# Designing a nanobody against a VRR-NUC domain-containing protein

Target sequence: MKKEETSEKVFERELSKFVEESGGMAVKLLSQFIKGLPDRMFLLKSGIVVFVEFKSTGKKPTKIQSYIHAKIQALGFQVLVVDSVETYEEAKKIINHLLTMQKILYGR

Starting nanobody, numbered sequentially along the chain: EVQLQESGGGLVQAGGSLRLSCAASGSILGAYWTGWYRQAPGKQREVVAVIRGGGKIKYVDSVKGRFTISRDNAKNTVYLQMNSLKPEDTAVYYCNVLGLNRRSGMEWGKGTLVTVSS

Co-folded model of the target and the binder:
């Protein structure tokens, strides 16, 4: 029980730290009007935005989360799920890839 | 999980043209990042052209004006039109799609070889 919440909170903190150390902004999304938003919005150089939902291992997005995340993806934004060490590492690879490609494509 | 397969590579004379295709086994609608990359012998894989979420397109400087990336969502296919080919364009070309799998996020093809003879 306690370790699942601790792991989720740790991934959220560590991924946010990674984004900020890479020159981005990690924004916690607090919804008063729209339920089901992802936990974090990461703003990267050259106007790249990545949304991330953090879940305890074995938990799935709720129906409202799935609906809202699908709408965000339909608008052309990436929405990731981090719920394990594997998905955490994949999220870092994706963010690193985007940052590297930005440097090549935009000169920064 | 979506699989990608590149095609259209081959041997072409300098100054010639080729059109590469990347067929996806499922929908690519909603992909955040759709791109072509290349890897020349002894070099690292490098980005060539991308379509970002929202439709913005970017090219690496060395191919600007010569290459055109496009996407046909109805056919789940990404294209790279390559004109005015040069020997330095010789490489294995890969397509890459981000944002189709929320857990991994990156999908790669197996590559198609383009050889440009002088």
């Amino acid at each position: 029980m306690k370790k699942e919440e601790t792991s989720e909170k740790v991934f959220e903190r560590e991924l946010s730290k990674f984004v900020e150390e890479s020159g981005g902004m990690a924004v916690k999304l607090l919804s008063q009007f729209i339920k089901g938003l992802p936990d974090r919005m990461f703003l990267l150089k050259s106007g790249i935005v990545v949304f991330v939902e953090f879940k305890s291992t074995g938990k799935k997005p709720t129906k409202i989360q799935s609906y809202i995340h699908a709408k965000i993806q339909a608008l052309g934004f990436q929405v990731l799920v981090v719920d394990s060490v594997e998905t955490y590492e994949e999220a870092k690879k994706i963010i690193n890839h985007l940052l590297t490609m930005q440097k090549i494509l935009y000169g920064r | 999980e979506v699989q990608l397969q590149e095609s259209g590579g081959g041997l072409v004379q300098a100054g010639g043209s080729l059109r590469l295709s990347c067929a996806a086994s499922g929908s690519i609608l909603g992909a955040y990042w759709t791109g072509w990359y290349r890897q020349a012998p002894g070099k690292q894989r490098e980005v060539v052209a991308v379509i970002r979420g929202g439709g913005k397109i970017k090219y690496v400087d060395s191919v600007k004006g010569r290459f055109t990336i496009s996407r046909d969502n109805a056919k789940n296919t990404v294209y790279l039109q390559m004109n005015s080919l040069k020997p330095e364009d010789t490489a294995v070309y890969y397509c890459n799609v981000l944002g189709l799998n929320r857990r991994s996020g990156m999908e790669w093809g197996k590559g198609t070889l383009v050889t440009v003879s002088s």

Every structure and outcome here comes from a predictive model, and no binding was measured.

## The CDR3 and CDR2 loops

Is the binder predicted to bind better with Arg102 to Gly in CDR3? No, worse. Arg102 hydrogen-bonds to the target's His69 and the backbones of Val79 and Val81, and also packs against Gln73. With glycine, the model cannot place the binder reliably. Removing the side chain and loosening the backbone probably costs the loop an anchor, and the starting sequence remains the working design.

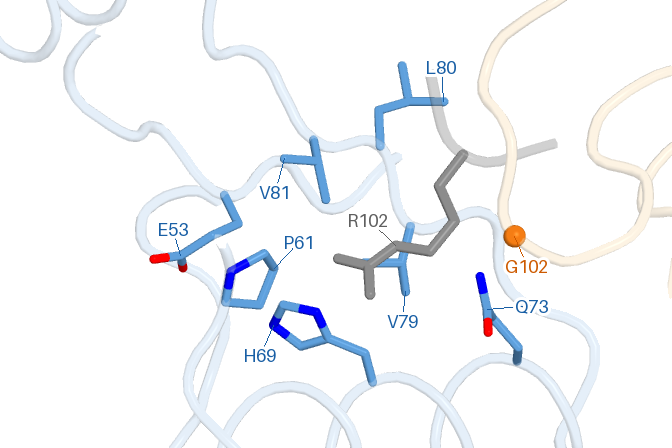
Binder Arg102 to Gly near the target's His69, Gln73, Val79 and Val81, with the old side chain gray, the new one orange and target residues blue. Throughout, dashed lines are the polar contacts of just the one model drawn; the text counts only contacts that most of the models share.

Say we engineer Arg52 to Tyr into CDR2. Gain, loss, or no real change in predicted binding? A gain, and this becomes the working design. Arg52 hydrogen-bonds to the target's Tyr106 and the backbones of Ser46 and Gly47, whereas tyrosine only grazes Gln102, Leu105 and Tyr106. The benefit may be indirect, since the binder's Lys56 now bonds to Tyr106, and its Arg102 and Gly99 backbone bond to Gln73.

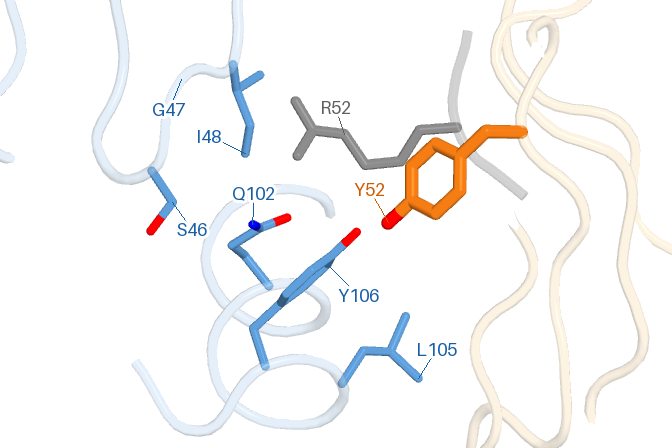
Binder Arg52 to Tyr, with the target's Ser46, Gly47, Gln102, Leu105 and Tyr106.

What verdict would you expect for Lys56 to Tyr in CDR2? Very unfavourable; predicted binding falls sharply, so lysine stays. Lys56 lies against the target's Tyr106 and hydrogen-bonds to it, while the variant has no dependable placement. A rigid ring may be unable to imitate a flexible chain tipped with a hydrogen-bond donor.

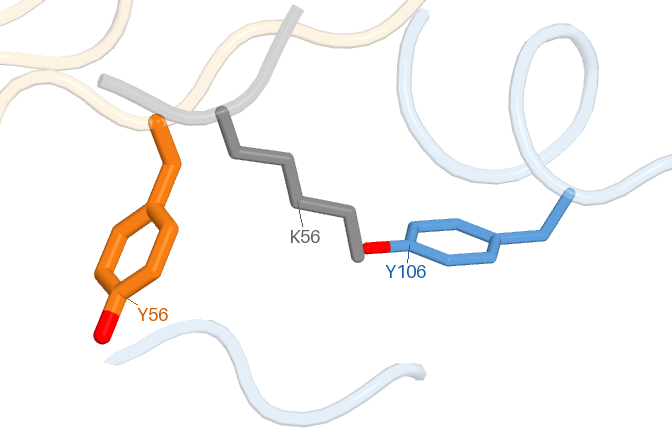
Binder Lys56 to Tyr beside the target's Tyr106.

Does Tyr59 to Lys, at the edge of CDR2, improve modelled binding? No, it is worse, and tyrosine stays. Both residues merely brush the target's Leu105. Farther off, the binder's Arg102 swaps its hydrogen bond from Gln73 to His69 and leaves Leu80. The local contacts do not explain the loss.

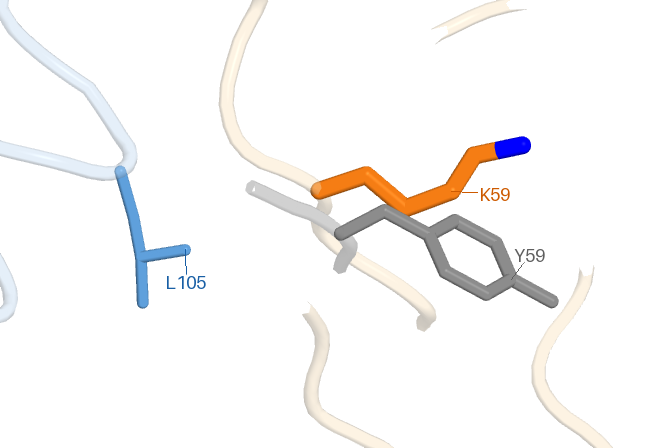
Binder Tyr59 to Lys near the target's Leu105.

Suppose CDR3 carries Ser104 to Phe. Does predicted binding rise, fall or hold? It holds, and the substitution is not kept. Serine skims the target's Glu90 and Ile94, while phenylalanine packs against Glu86, Thr87 and Glu90. This polar, acidic patch probably offers a hydrophobic ring little reward, despite the added contact.

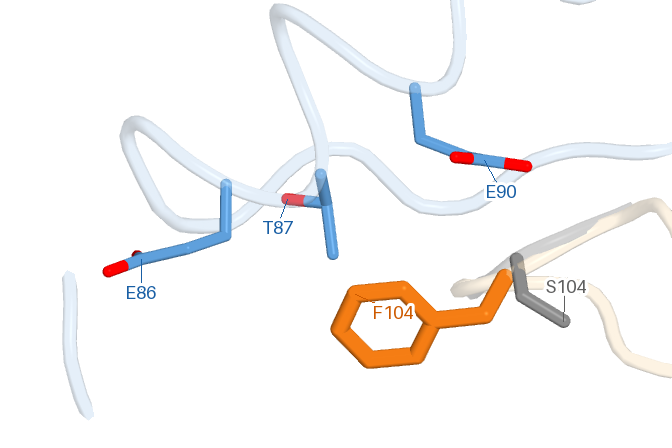
Binder Ser104 to Phe, with the target's Glu86, Thr87 and Glu90.

How would you judge Tyr52 to Trp in CDR2? Strongly unfavourable; computed binding drops a long way, and Tyr52 stays. Tyrosine only lightly touches the target's Gln102, Leu105 and Tyr106, yet with tryptophan the model finds no convincing complex. The larger ring may be hard to accommodate, though there are no reliable new contacts to confirm this.

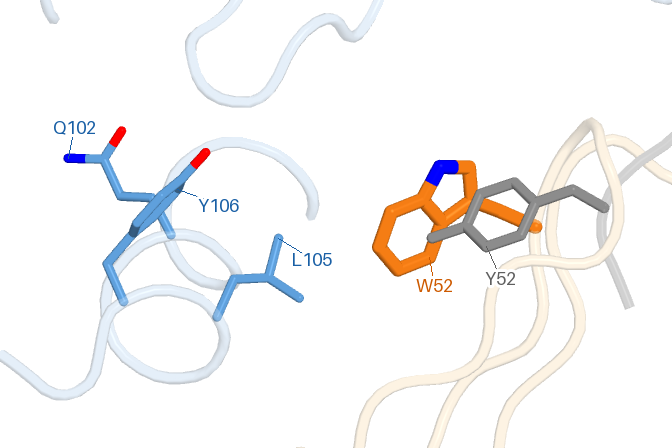
Binder Tyr52 to Trp near the target's Gln102, Leu105 and Tyr106.

Is binding expected to improve with Arg102 to Tyr in CDR3? No, it worsens, so arginine remains. Tyrosine keeps the backbone hydrogen bond with the target's Val81 and reaches Pro61, but gives up His69, Gln73, Val79 and Leu80. The binder's Arg103 and Met106 also lose some packing, suggesting that the long ring seats the loop less well.

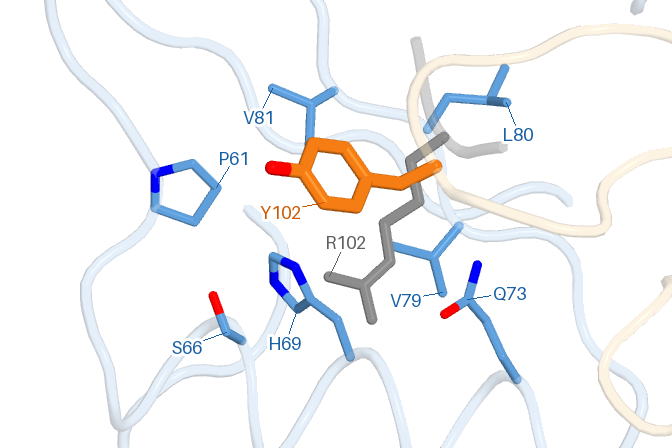
Binder Arg102 to Tyr, with the target's Pro61, His69, Gln73, Val79, Leu80 and Val81.

## CDR1 and the edge of CDR2

Say we put Trp33 to Ile into CDR1. What happens to predicted binding? It gains, and this becomes the working design. Tryptophan packs against the target's Leu98 and Met101, isoleucine against Met101 alone. However, the binder's neighbouring Tyr32 trades its contact with Leu98 for Ile48, Gly76 and a hydrogen bond to the Val49 backbone. A compact, branched side chain may let that neighbour settle against the target's strands.

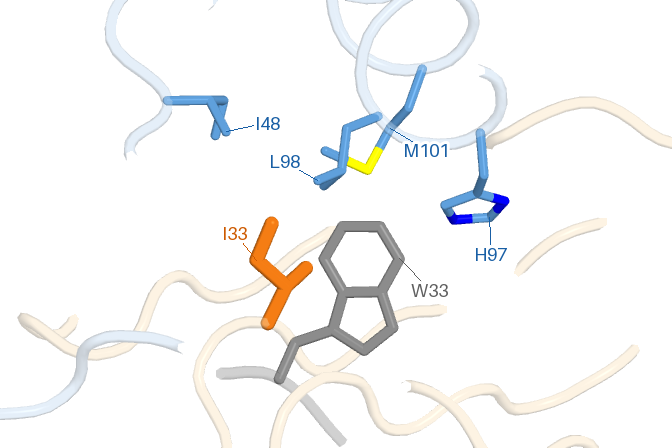
Binder Trp33 to Ile, with the target's Ile48, Leu98 and Met101.

What is your verdict on Ala31 to Ser in CDR1? Very unfavourable; modelled binding falls steeply, so alanine stays. Alanine has no consistent target contact, and serine just grazes Gln73 and Gly76. Meanwhile the binder's Arg102 loses its hydrogen bond to Gln73 and its packing there and on Val79. The added hydroxyl may disturb that region, although so large a penalty is hard to explain.

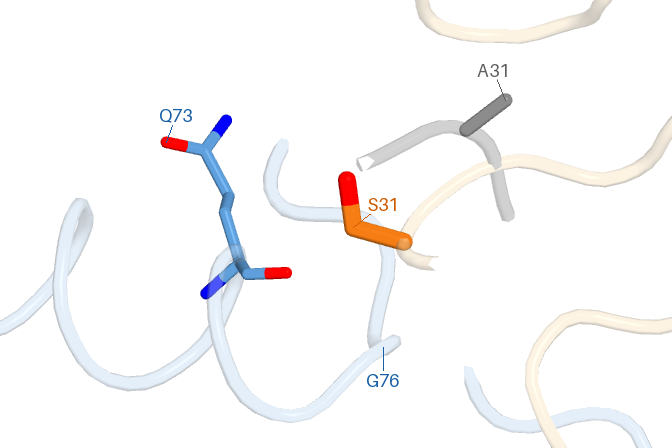
Binder Ala31 to Ser near the target's Gln73 and Gly76.

Does the model favor Tyr59 to Ser at the edge of CDR2? No, binding is predicted to be about the same, and tyrosine is retained. Either residue only skims the target's Leu105. The binder's Arg102 again switches its hydrogen bond from Gln73 to His69, so that switch alone is unlikely to explain the earlier loss with lysine. The ring at 59 appears dispensable.

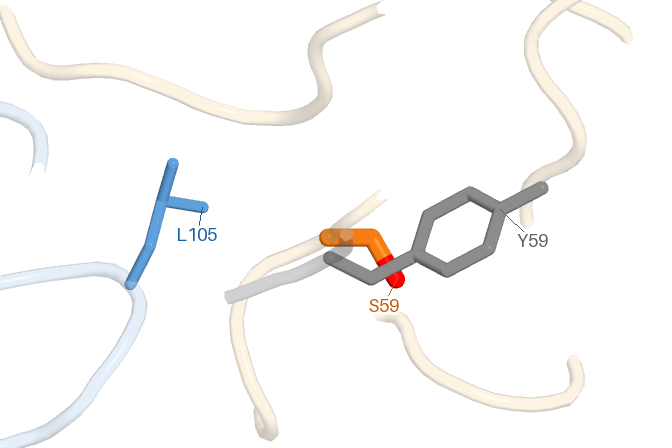
Binder Tyr59 to Ser near the target's Leu105.

Suppose we make Ile33 to Met in CDR1. Gain, loss, or little change in computed binding? A loss, so isoleucine stays. Both pack against the target's Met101, but with methionine the binder's Tyr32 loses Ile48, Gly76 and its bond to the Val49 backbone. These are the contacts that arrived with isoleucine, supporting the idea that position 33 acts through its neighbour.

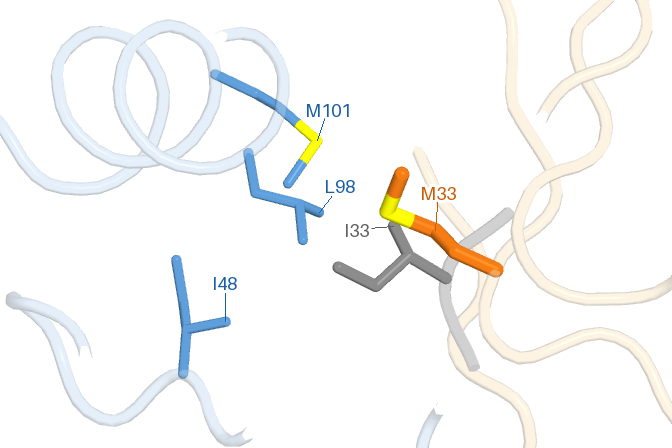
Binder Ile33 to Met, with the target's Ile48, Leu98 and Met101.

How would you rate Tyr32 to Val in CDR1 together with Gly99 to Asp in CDR3? Unfavourable; predicted binding goes down, and neither is kept. Valine still meets the target's Ile48 and Gln78 but loses Gly76, Phe77 and the Val49 hydrogen bond. Aspartate brushes Gln78, and the bond from glycine's backbone to Gln73 disappears. The whole binder shifts, and either substitution could be responsible.

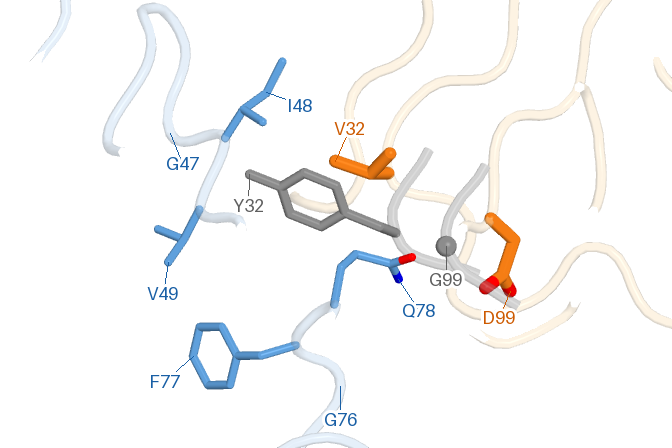
Binder Tyr32 to Val and Gly99 to Asp, with the target's Ile48, Val49, Gly76, Phe77 and Gln78.

## Across the strands and the C-terminal helix

Is the binder predicted to do better with Arg103 to Tyr in CDR3? No, about the same, and arginine stays. The salt bridge to the target's Asp83 is lost, but tyrosine keeps the contact with Thr87 and adds Val81. The new packing may offset the missing charge pair, or the salt bridge may contribute little.

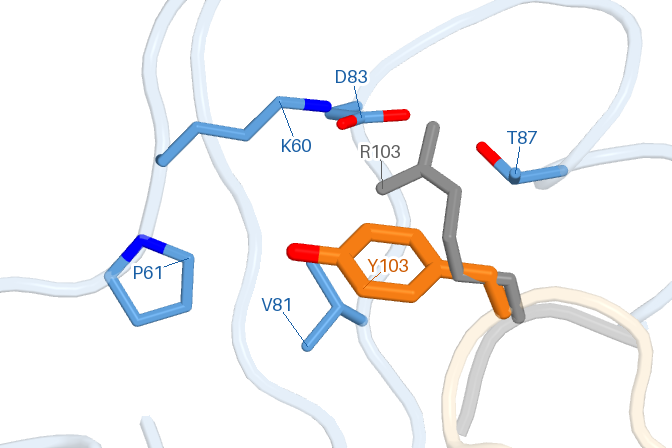
Binder Arg103 to Tyr, with the target's Val81, Asp83 and Thr87.

Say we combine Tyr32 to Phe in CDR1 with Tyr52 to Ile in CDR2. Which way does predicted binding move? Far down, and both tyrosines stay. In the working design, Tyr32 bonds to the target's Val49 backbone, while Tyr52 now packs against Ile48 and bonds to Gln102. The variant cannot be placed with confidence. Losing both hydroxyls and one ring is a plausible cause, but the two effects cannot be separated.

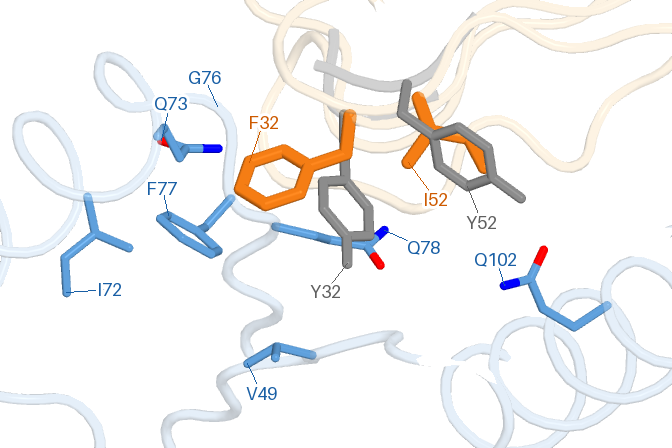
Binder Tyr32 to Phe and Tyr52 to Ile, laid onto the earlier design's pose, with the target's Val49, Phe77, Gln78 and Gln102.

What verdict would you give Arg102 to Tyr now that the binder carries Ile33? Unfavourable; modelled binding falls again, and the working design stands. Of arginine's packing partners on the target, His69, Gln73, Val79, Leu80 and Val81, tyrosine keeps only Val81, and this time the backbone hydrogen bond goes too. The similar result in two backgrounds suggests a poor local fit.

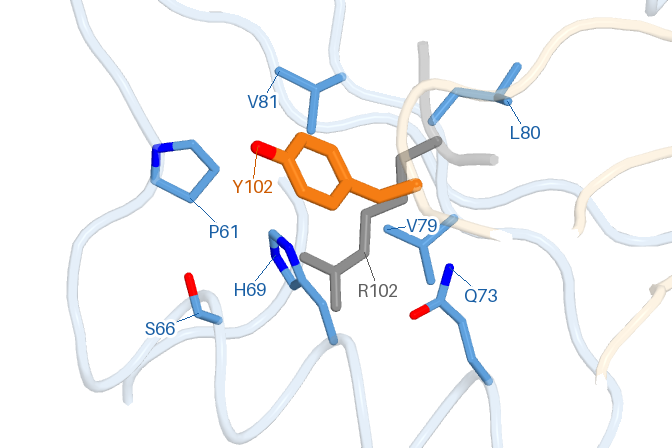
Binder Arg102 to Tyr, with the target's His69, Gln73, Val79, Leu80 and Val81.

Does pairing Tyr52 to Trp in CDR2 with Gly105 to Ser in CDR3 improve predicted binding? No, it is worse, and both are dropped. Tryptophan packs against the target's Ile48, Leu98 and Met101 but lacks the bond to Gln102, and the binder's Lys56 loses its bond to Tyr106. Serine grazes Ile94 and forfeits glycine's backbone bond to Gln78. The earlier result makes tryptophan a suspect, though serine may share the blame.

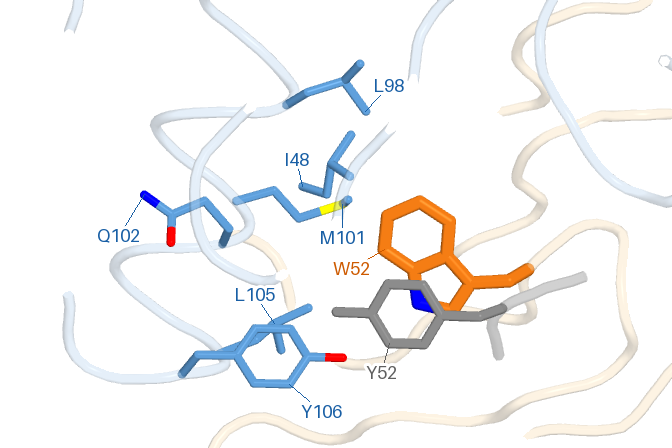
Binder Tyr52 to Trp, with the target's Ile48, Leu98, Met101 and Gln102.

## CDR3 around the target's His97

Suppose we engineer Met106 to Lys into CDR3. Gain, loss, or no real change in expected binding? A large loss, so methionine stays. It rests against the target's Ile94 and His97, and with lysine no trustworthy arrangement emerges. The side chains are similar in length, so the likely problem is a charge placed on a largely nonpolar contact.

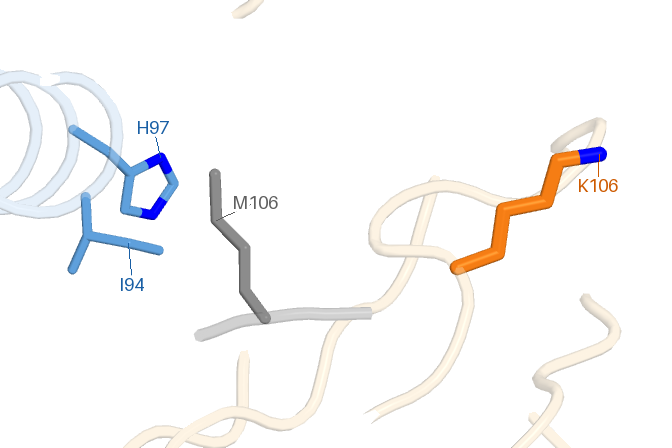
Binder Met106 to Lys, laid onto the earlier design's pose, with the target's Ile94 and His97.

How would you judge Asn96 to His together with Arg102 to His, both in CDR3? Favourable; predicted binding goes up, and both enter the working design. Where asparagine hardly reaches the target's His97, His96 packs against it and forms a hydrogen bond. His102 gives up His69 and Gln73 but keeps Val79, Leu80, Val81 and the backbone bond with Val81. The binder's Leu98 also gains His97, while Tyr32 loses its Val49 bond. Closer packing around His97 may explain the gain, but neither substitution is tested alone.

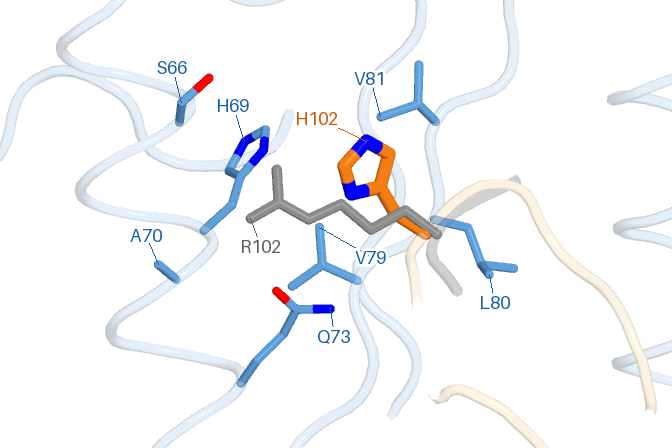
Binder Arg102 to His, with the target's His69, Gln73, Val79, Leu80 and Val81.

## What the target wants

The best design carries Trp33 to Ile, Arg52 to Tyr, Asn96 to His and Arg102 to His. It is predicted to bind far better than the starting nanobody, with a confidently modelled interface.

Its sequence: EVQLQESGGGLVQAGGSLRLSCAASGSILGAYITGWYRQAPGKQREVVAVIYGGGKIKYVDSVKGRFTISRDNAKNTVYLQMNSLKPEDTAVYYCHVLGLNHRSGMEWGKGTLVTVSS

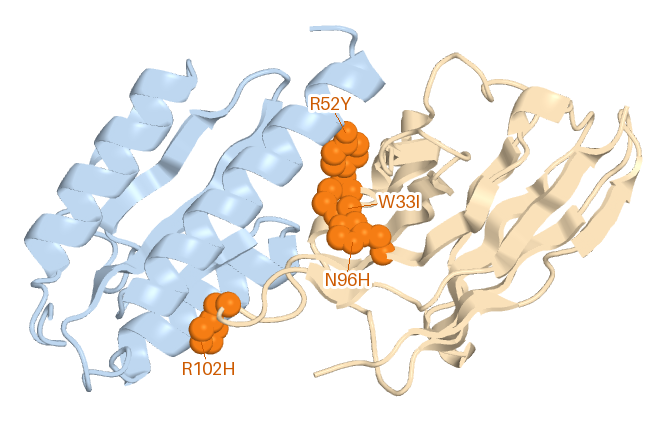
The final complex, with the target pale blue, the binder pale orange and side chains that differ from the start as orange spheres.

Along the target's C-terminal helix, the predictions favor hydrophobic packing supported by hydrogen bonds. The binder's Tyr37, His96, Leu98, Met106 and Trp108 gather around His97. Compact, branched Ile33 suits the surface at Met101, Tyr52 supplies a ring and a hydrogen bond at Gln102, and flexible Lys56 reaches Tyr106.

On the target's strands, they favor keeping the binder's Tyr32 against Ile48 and Gln78, with small, nonpolar Ala31 beside it. Binder position 102 appears to need a side chain that lies along Val79 to Val81 while preserving the backbone hydrogen bond, as arginine does, and histidine in the design with His96.

The predictions argue against the binder carrying serine at 31, tryptophan or methionine at 33, tryptophan at 52, tyrosine at 56, lysine at 59 or 106, and glycine or tyrosine at 102. Aromatic rings at 103 and 104 are tolerated but bring no predicted gain.